Side-chain replacements in a minibinder against a Streptomyces DUF2188 protein

The target is a DUF2188 domain-containing protein from Streptomyces.

Target sequence: MSRLPDPPAPALTWEPEVLDAARATPAPLYAVALPDTAGHGWNISLLDGSGEVRDAFTATDLEEADRELQQRGYLSMAAAMGRDWERLTPNRHESRYGTPVFRDPGEPL

Starting binder: PPTPRERRQAERGLALLDAYLDEMERVIERGADSAEYAETAGKFKYVFDYVAEHSPAGRADLERSRRRFEELVRRFPAARAARQ

Here is the predicted structure of the unmutated complex.
Amino acid sequence: MSRLPDPPAPALTWEPEVLDAARATPAPLYAVALPDTAGHGWNISLLDGSGEVRDAFTATDLEEADRELQQRGYLSMAAAMGRDWERLTPNRHESRYGTPVFRDPGEPL
Amino acid sequence: PPTPRERRQAERGLALLDAYLDEMERVIERGADSAEYAETAGKFKYVFDYVAEHSPAGRADLERSRRRFEELVRRFPAARAARQ
């Protein structure tokens, strides 16, 4: 057996200073969308790394949620990459969606 | 082969990395302190890992972004020393 399968793309190695910076940087917020009780829209919660709700609002759909996030000075990874929010529960009755959220890089201090 | 939508998603992911690299370069050029630099560098690492995991972007393009990041990391000590 002289030939190995092609390796996966090599994992990136970060300099220790970058790893220290990443540990010192606050975790990104995480937006969770839950359908409202009436099923007419979404309840959006922005969670921090400890699971505390740092902001909350309602939206009629996830595109409106991303617009509201941008008005509040945030950028979701879904919006930034042009992807759907991640479905967090693949099962049957209730859908939950989520996406990491950063402050917009262009936001003034 | 990637679909047109996948191609656009890859382009947006790489453009996002470029935006964070551009901000990091501005931070270095204006002589920001080590805390501001570290925050910017830490954000890039998180975003890079996210794009690498969730984007159909090619390995060569991701390595180009990583190499630009490493070049900026090497520039920070010199930029800070010149300002101080």

All structures and binding effects described here come from computation, not measurement.

Introducing V47N into the binder sharply lowers its predicted affinity. Val47, in helix 2, rests against target Phe102, and the mutant cannot be placed reliably on the target. A polar amide is probably a poor partner for that aromatic ring. The starting binder remains the current lead.

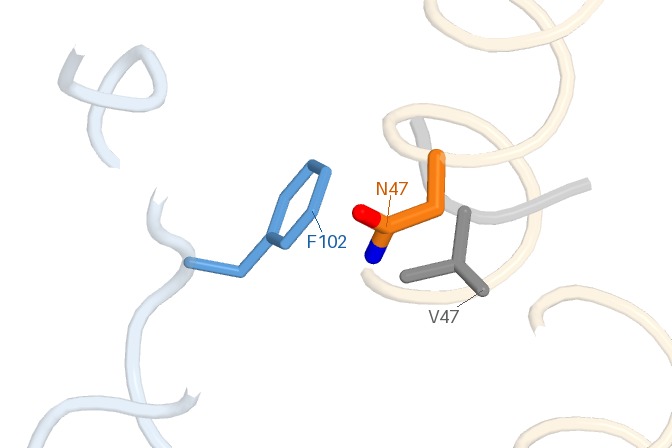
V47N beside target Phe102, with the old side chain gray, the new one orange and target residues blue. The close-ups each come from a single predicted structure, whose polar contacts are dashed; the text goes by what most predictions agree on, which may be fewer bonds.

The R5F mutant is expected to lose affinity. Arg5, in helix 1, forms a salt bridge with target Asp84 that phenylalanine cannot make. This may explain the loss, though the mutant's binding position is uncertain. Arg5 stays.

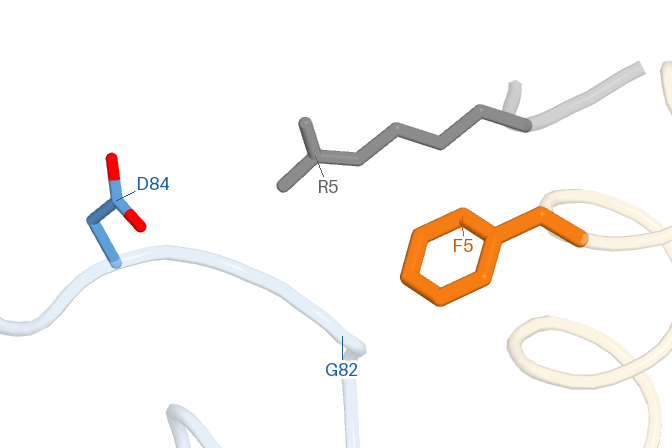
R5F with target Gly82 and Asp84.

If K43D+K45R is engineered into helix 2, the binder is predicted to be a tighter partner. Asp43 still touches target Phe102, while Arg45 keeps target Trp14 but gives up Val18 and Leu19. The binder shifts, shedding some packing as its Tyr20 gains a hydrogen bond and its Glu39 a salt bridge, both with target Arg103. Removing a positive charge near that arginine may help, but neither replacement is tested alone. This mutant becomes the current lead.

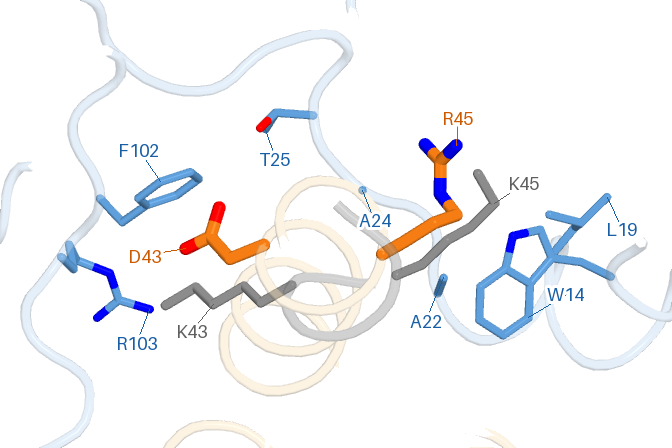
K43D+K45R with target residues including Trp14, Leu19, Phe102 and Arg103.

As a result of E23R, computed affinity increases greatly. Glu23, in helix 1, only grazes target Pro105. Arginine lies against target Pro105 and Leu109 and hydrogen-bonds to the backbone of Pro105 and Glu107, while binder Val27 and Arg30 also reach Leu109. A long hydrogen-bond donor seems to suit this loop's carbonyls, despite the like charge of target Arg103 nearby. The replacement is kept.

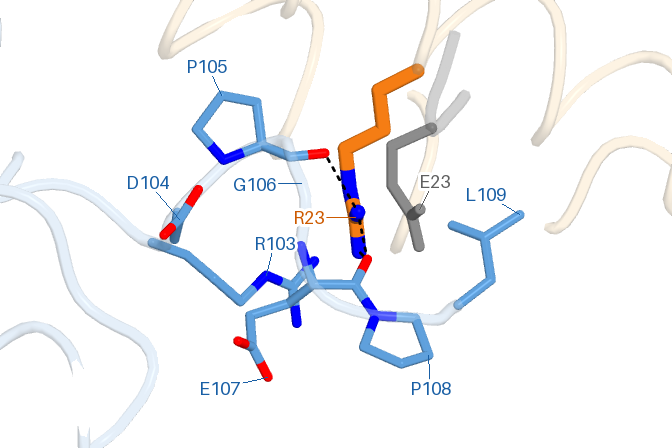
E23R with the target stretch from Arg103 to Leu109.

With L16T+S34P+E36L+Y37F introduced, predicted affinity rises. Thr16, in helix 1, preserves contact with target Ala80 and adds a hydrogen bond to its backbone. In helix 2, Leu36 forfeits a salt bridge to target Arg103 but offers target Leu109 a nonpolar neighbor. Positions 34 and 37 make no lasting contact before or after. The new hydrogen bond plausibly contributes, though the effects cannot be separated. All four carry forward.

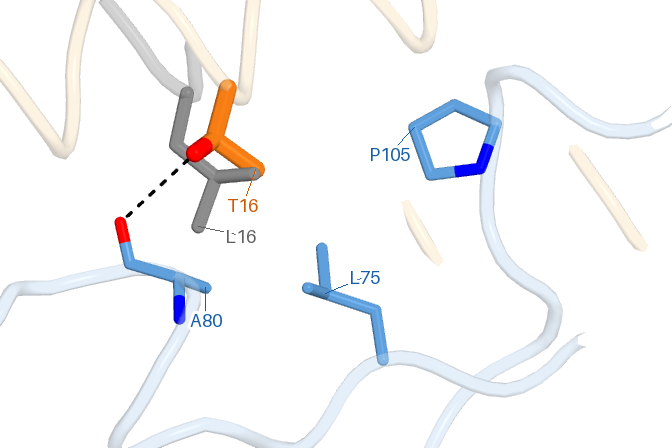
L16T with target Leu75, Ala80 and Pro105.

Introducing A19M+Y46F+D49Y+A52L leaves modelled affinity about the same. Met19 touches target Pro105 as alanine does. Phe46 retains target Pro28, Pro100 and Phe102 but loses Met77, suggesting that the ring does most of the packing. Tyr49 gives up a faint contact with target Trp14, and position 52 stays off the interface. The current lead is unchanged.

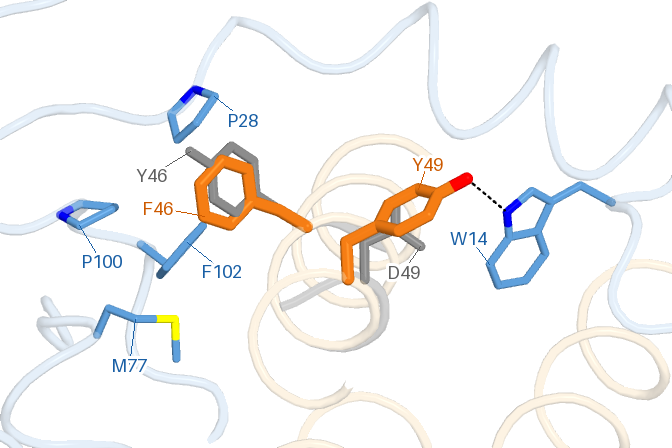
Y46F+D49Y with target Trp14, Pro28, Met77, Pro100 and Phe102.

The R12Q mutant is expected to roughly match the current lead in affinity. Either side chain at this helix 1 position leans on target Met81, so the charge appears dispensable. The replacement is not adopted.

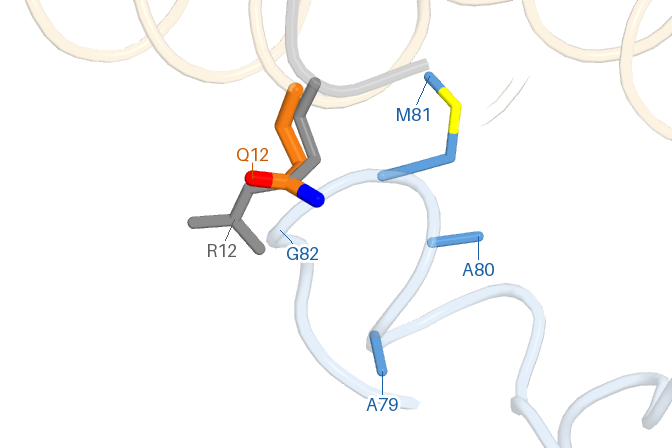
R12Q with target Ala79 through Gly82.

If A19V+R23V is built into helix 1, the binder becomes a looser partner in the predictions. Both valines touch target Pro105, but position 23 loses target Leu109 and the bond to the Glu107 backbone. Binder Thr16 and Arg26 lose hydrogen bonds too. Valine's short, nonpolar side chain at 23 is a likely cause, though Val19 may share the blame. Neither is kept.

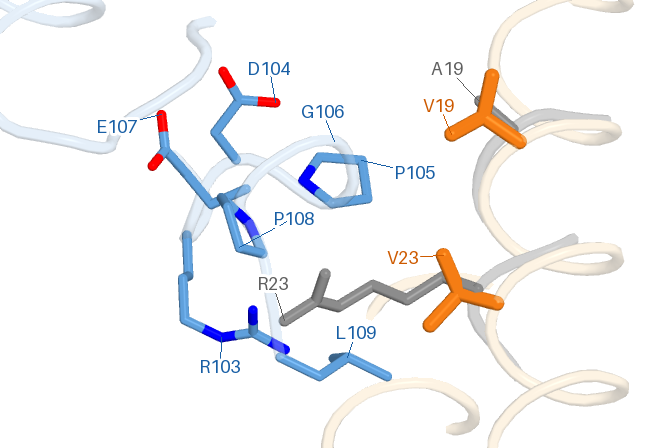
A19V+R23V with target Arg103 through Leu109.

As a result of R26V+D43W, predicted affinity decreases. Val26 trades a hydrogen bond to the backbone of target Pro105 for contact with Leu109. Trp43 lies against target Phe102 and Arg103 but lacks the bond that Asp43 makes to the Arg103 backbone. The salt bridge from binder Glu39 and some Tyr46 packing also disappear. The added nonpolar contact apparently fails to compensate, and the pair is dropped.

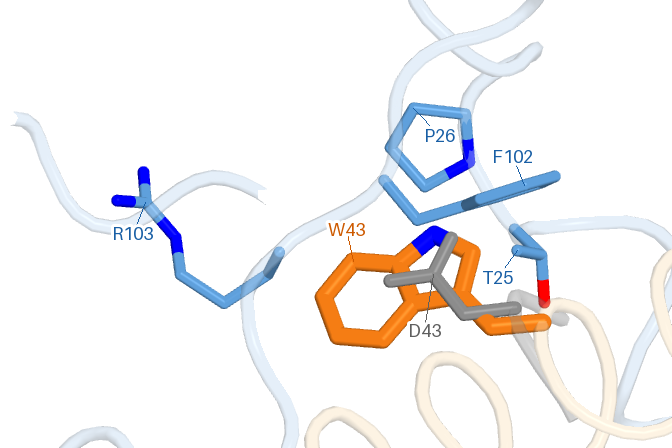
D43W with target Thr25, Pro26, Phe102 and Arg103.

With G13Q+Y20I+L36I+V47K introduced, computed affinity falls steeply. In the current lead, Gly13 skims target Ala80 and Met81, Tyr20 engages target Arg103 and Pro105, and Leu36 and Val47 meet target Leu109 and Phe102, respectively. No dependable complex emerges for the mutant, so the cause is unclear. Lysine at 47 would fit the earlier intolerance of asparagine, but any of the four could matter. All are discarded.

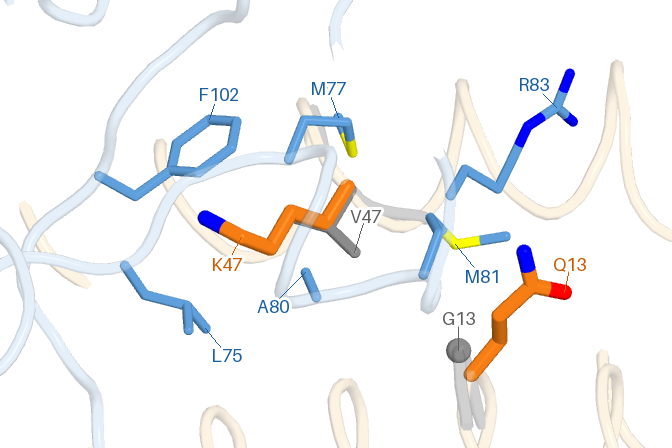
G13Q+V47K, with the mutant overlaid on the earlier design's pose, near target residues including Ala80, Met81 and Phe102.

Introducing T16I+R59L lowers predicted affinity. Ile16 reaches target Leu75 as well as Ala80 but has no hydroxyl to bond to the backbone. Leu59, in helix 3, loses arginine's contact with target Ala9. The binder shifts, and its Asp43 and Tyr46 give up some packing. Either replacement could be responsible, and the current lead stands.

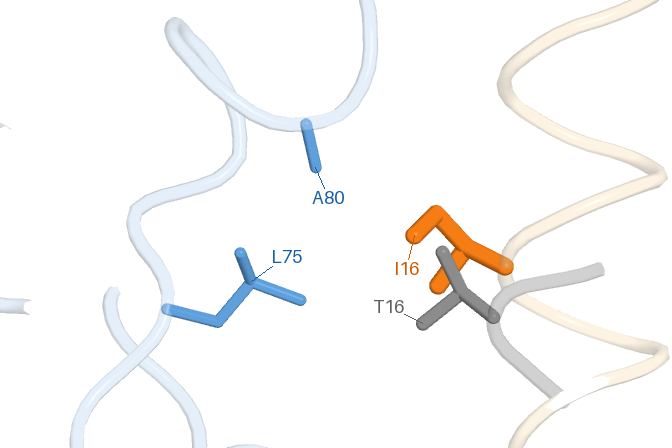
T16I with target Leu75 and Ala80.

The R12I+L36V+D43Q+F69W mutant is expected to lose affinity. Ile12 adds target Gly82 to its contacts, Trp69 in helix 3 adds target Ala22, and Gln43 keeps the bond to the backbone of target Arg103. The shorter Val36, however, scarcely reaches target Leu109. That gap or the missing negative charge at 43 might outweigh the gains, but the contacts do not settle it. None is retained.

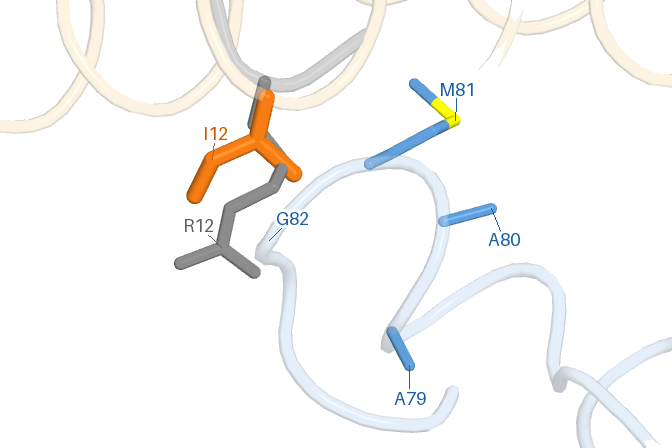
R12I with target Ala79 through Gly82.

If Q9M+A52M is engineered in, the binder is predicted to be an essentially unchanged partner. Met9 keeps target Arg83 and exchanges a hydrogen bond to the Gly82 backbone for packing against Met81. Met52 reaches target Leu12, while binder Glu39 loses its salt bridge. Gains and losses may cancel, and the mutant is set aside.

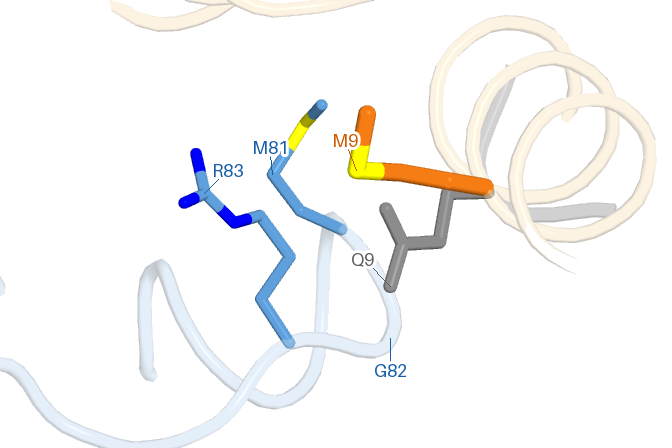
Q9M with target Met81, Gly82 and Arg83.

As a result of Y20K, modelled affinity decreases sharply. Lysine keeps the bond to the backbone of target Arg103, touches Phe102 and even forms a salt bridge with Asp104. Yet tyrosine's packing against target Pro105 is gone, along with contacts from binder Ala19, Arg26 and Arg30 to the same loop. The ring probably helps seat that loop along helix 1, and Tyr20 stays.

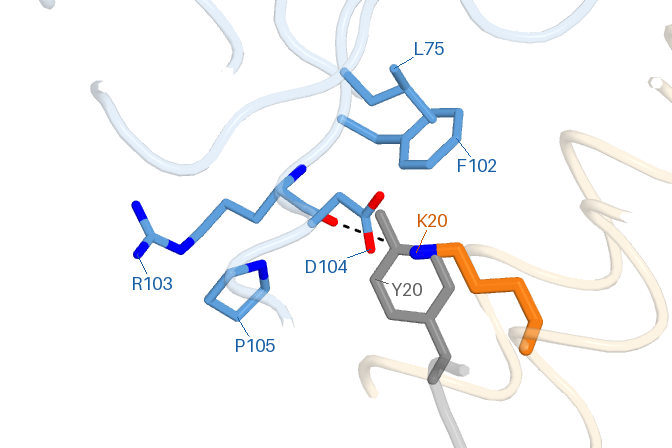
Y20K with target Leu75 and Phe102 through Pro105.

With F44Y introduced, predicted affinity rises. Phe44, in helix 2, only brushes target Trp14, tyrosine has no consistent target contact, and binder Glu39 loses its salt bridge to target Arg103. The contacts do not explain the gain. This mutant becomes the current lead.

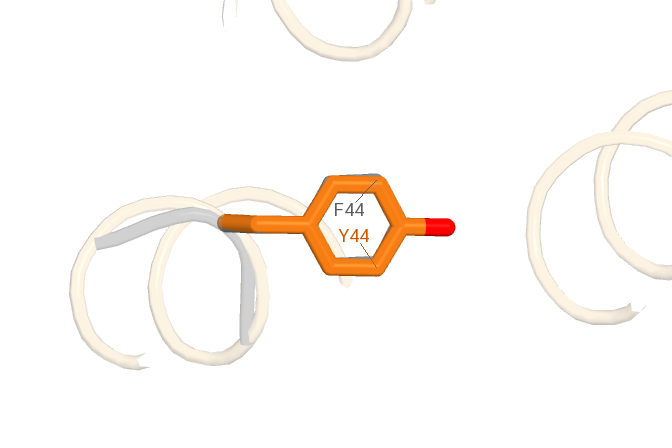
F44Y, with the old binder overlaid on the new pose and no target residue near enough to draw.

Introducing R23L+A35I lowers computed affinity. Leu23 still lies against target Pro105 and Leu109 but cannot hydrogen-bond to the backbone of Pro105 or Glu107. Position 35 stays clear of the target either way, so the lost bonds are the likelier cause. The pair is not kept.

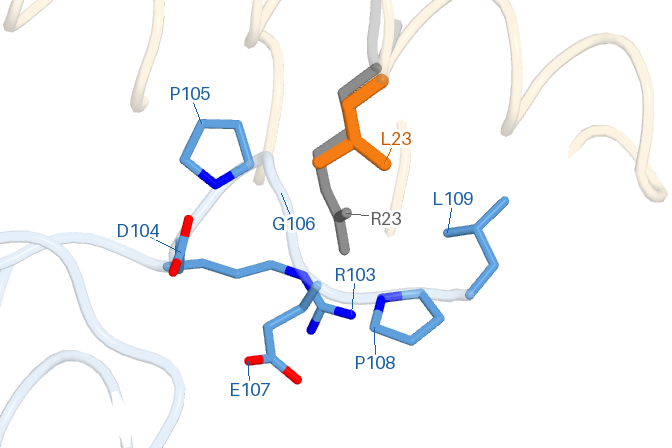
R23L with target Arg103 through Leu109.

The best design overall carries L16T+E23R+S34P+E36L+Y37F+K43D+F44Y+K45R. It is predicted to bind far better than the start, with a confidently modelled interface.

Final binder: PPTPRERRQAERGLATLDAYLDRMERVIERGADPALFAETAGDYRYVFDYVAEHSPAGRADLERSRRRFEELVRRFPAARAARQ

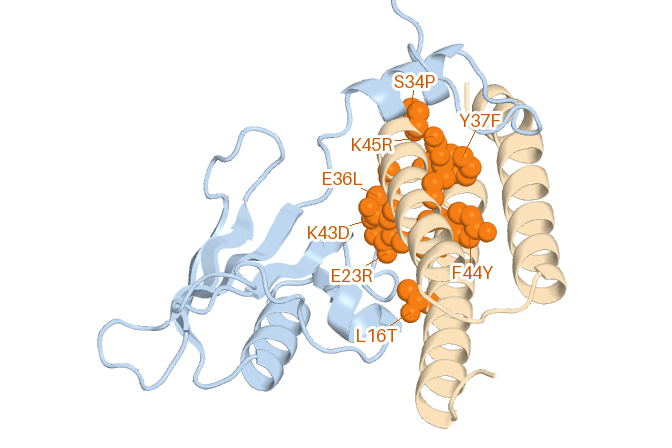
The final complex, with the target pale blue, the binder pale orange and side chains that differ from the start as orange spheres.

The predictions favor a binder that holds the target's Arg103 to Leu109 stretch through both packing and hydrogen bonds to its backbone. The clearest preferences are on helix 1: an aromatic tyrosine at 20 and a long, hydrogen-bonding arginine at 23. On helix 2, they favor nonpolar Val47 against target Phe102, beside an aromatic ring at 46. Binder Thr16, Arg26, Leu36 and Asp43 also appear useful, though the evidence comes from combined replacements, and Tyr44 is preferred for no visible reason. Binder positions 9, 12 and 52 tolerate some variation.

The predictions argue against asparagine and probably lysine at 47, lysine at 20, acidic or purely aliphatic side chains at 23, and phenylalanine in place of Arg5. Across these mutants, swapping a hydrogen bond to the target's backbone for nonpolar contact never accompanies a gain in predicted affinity.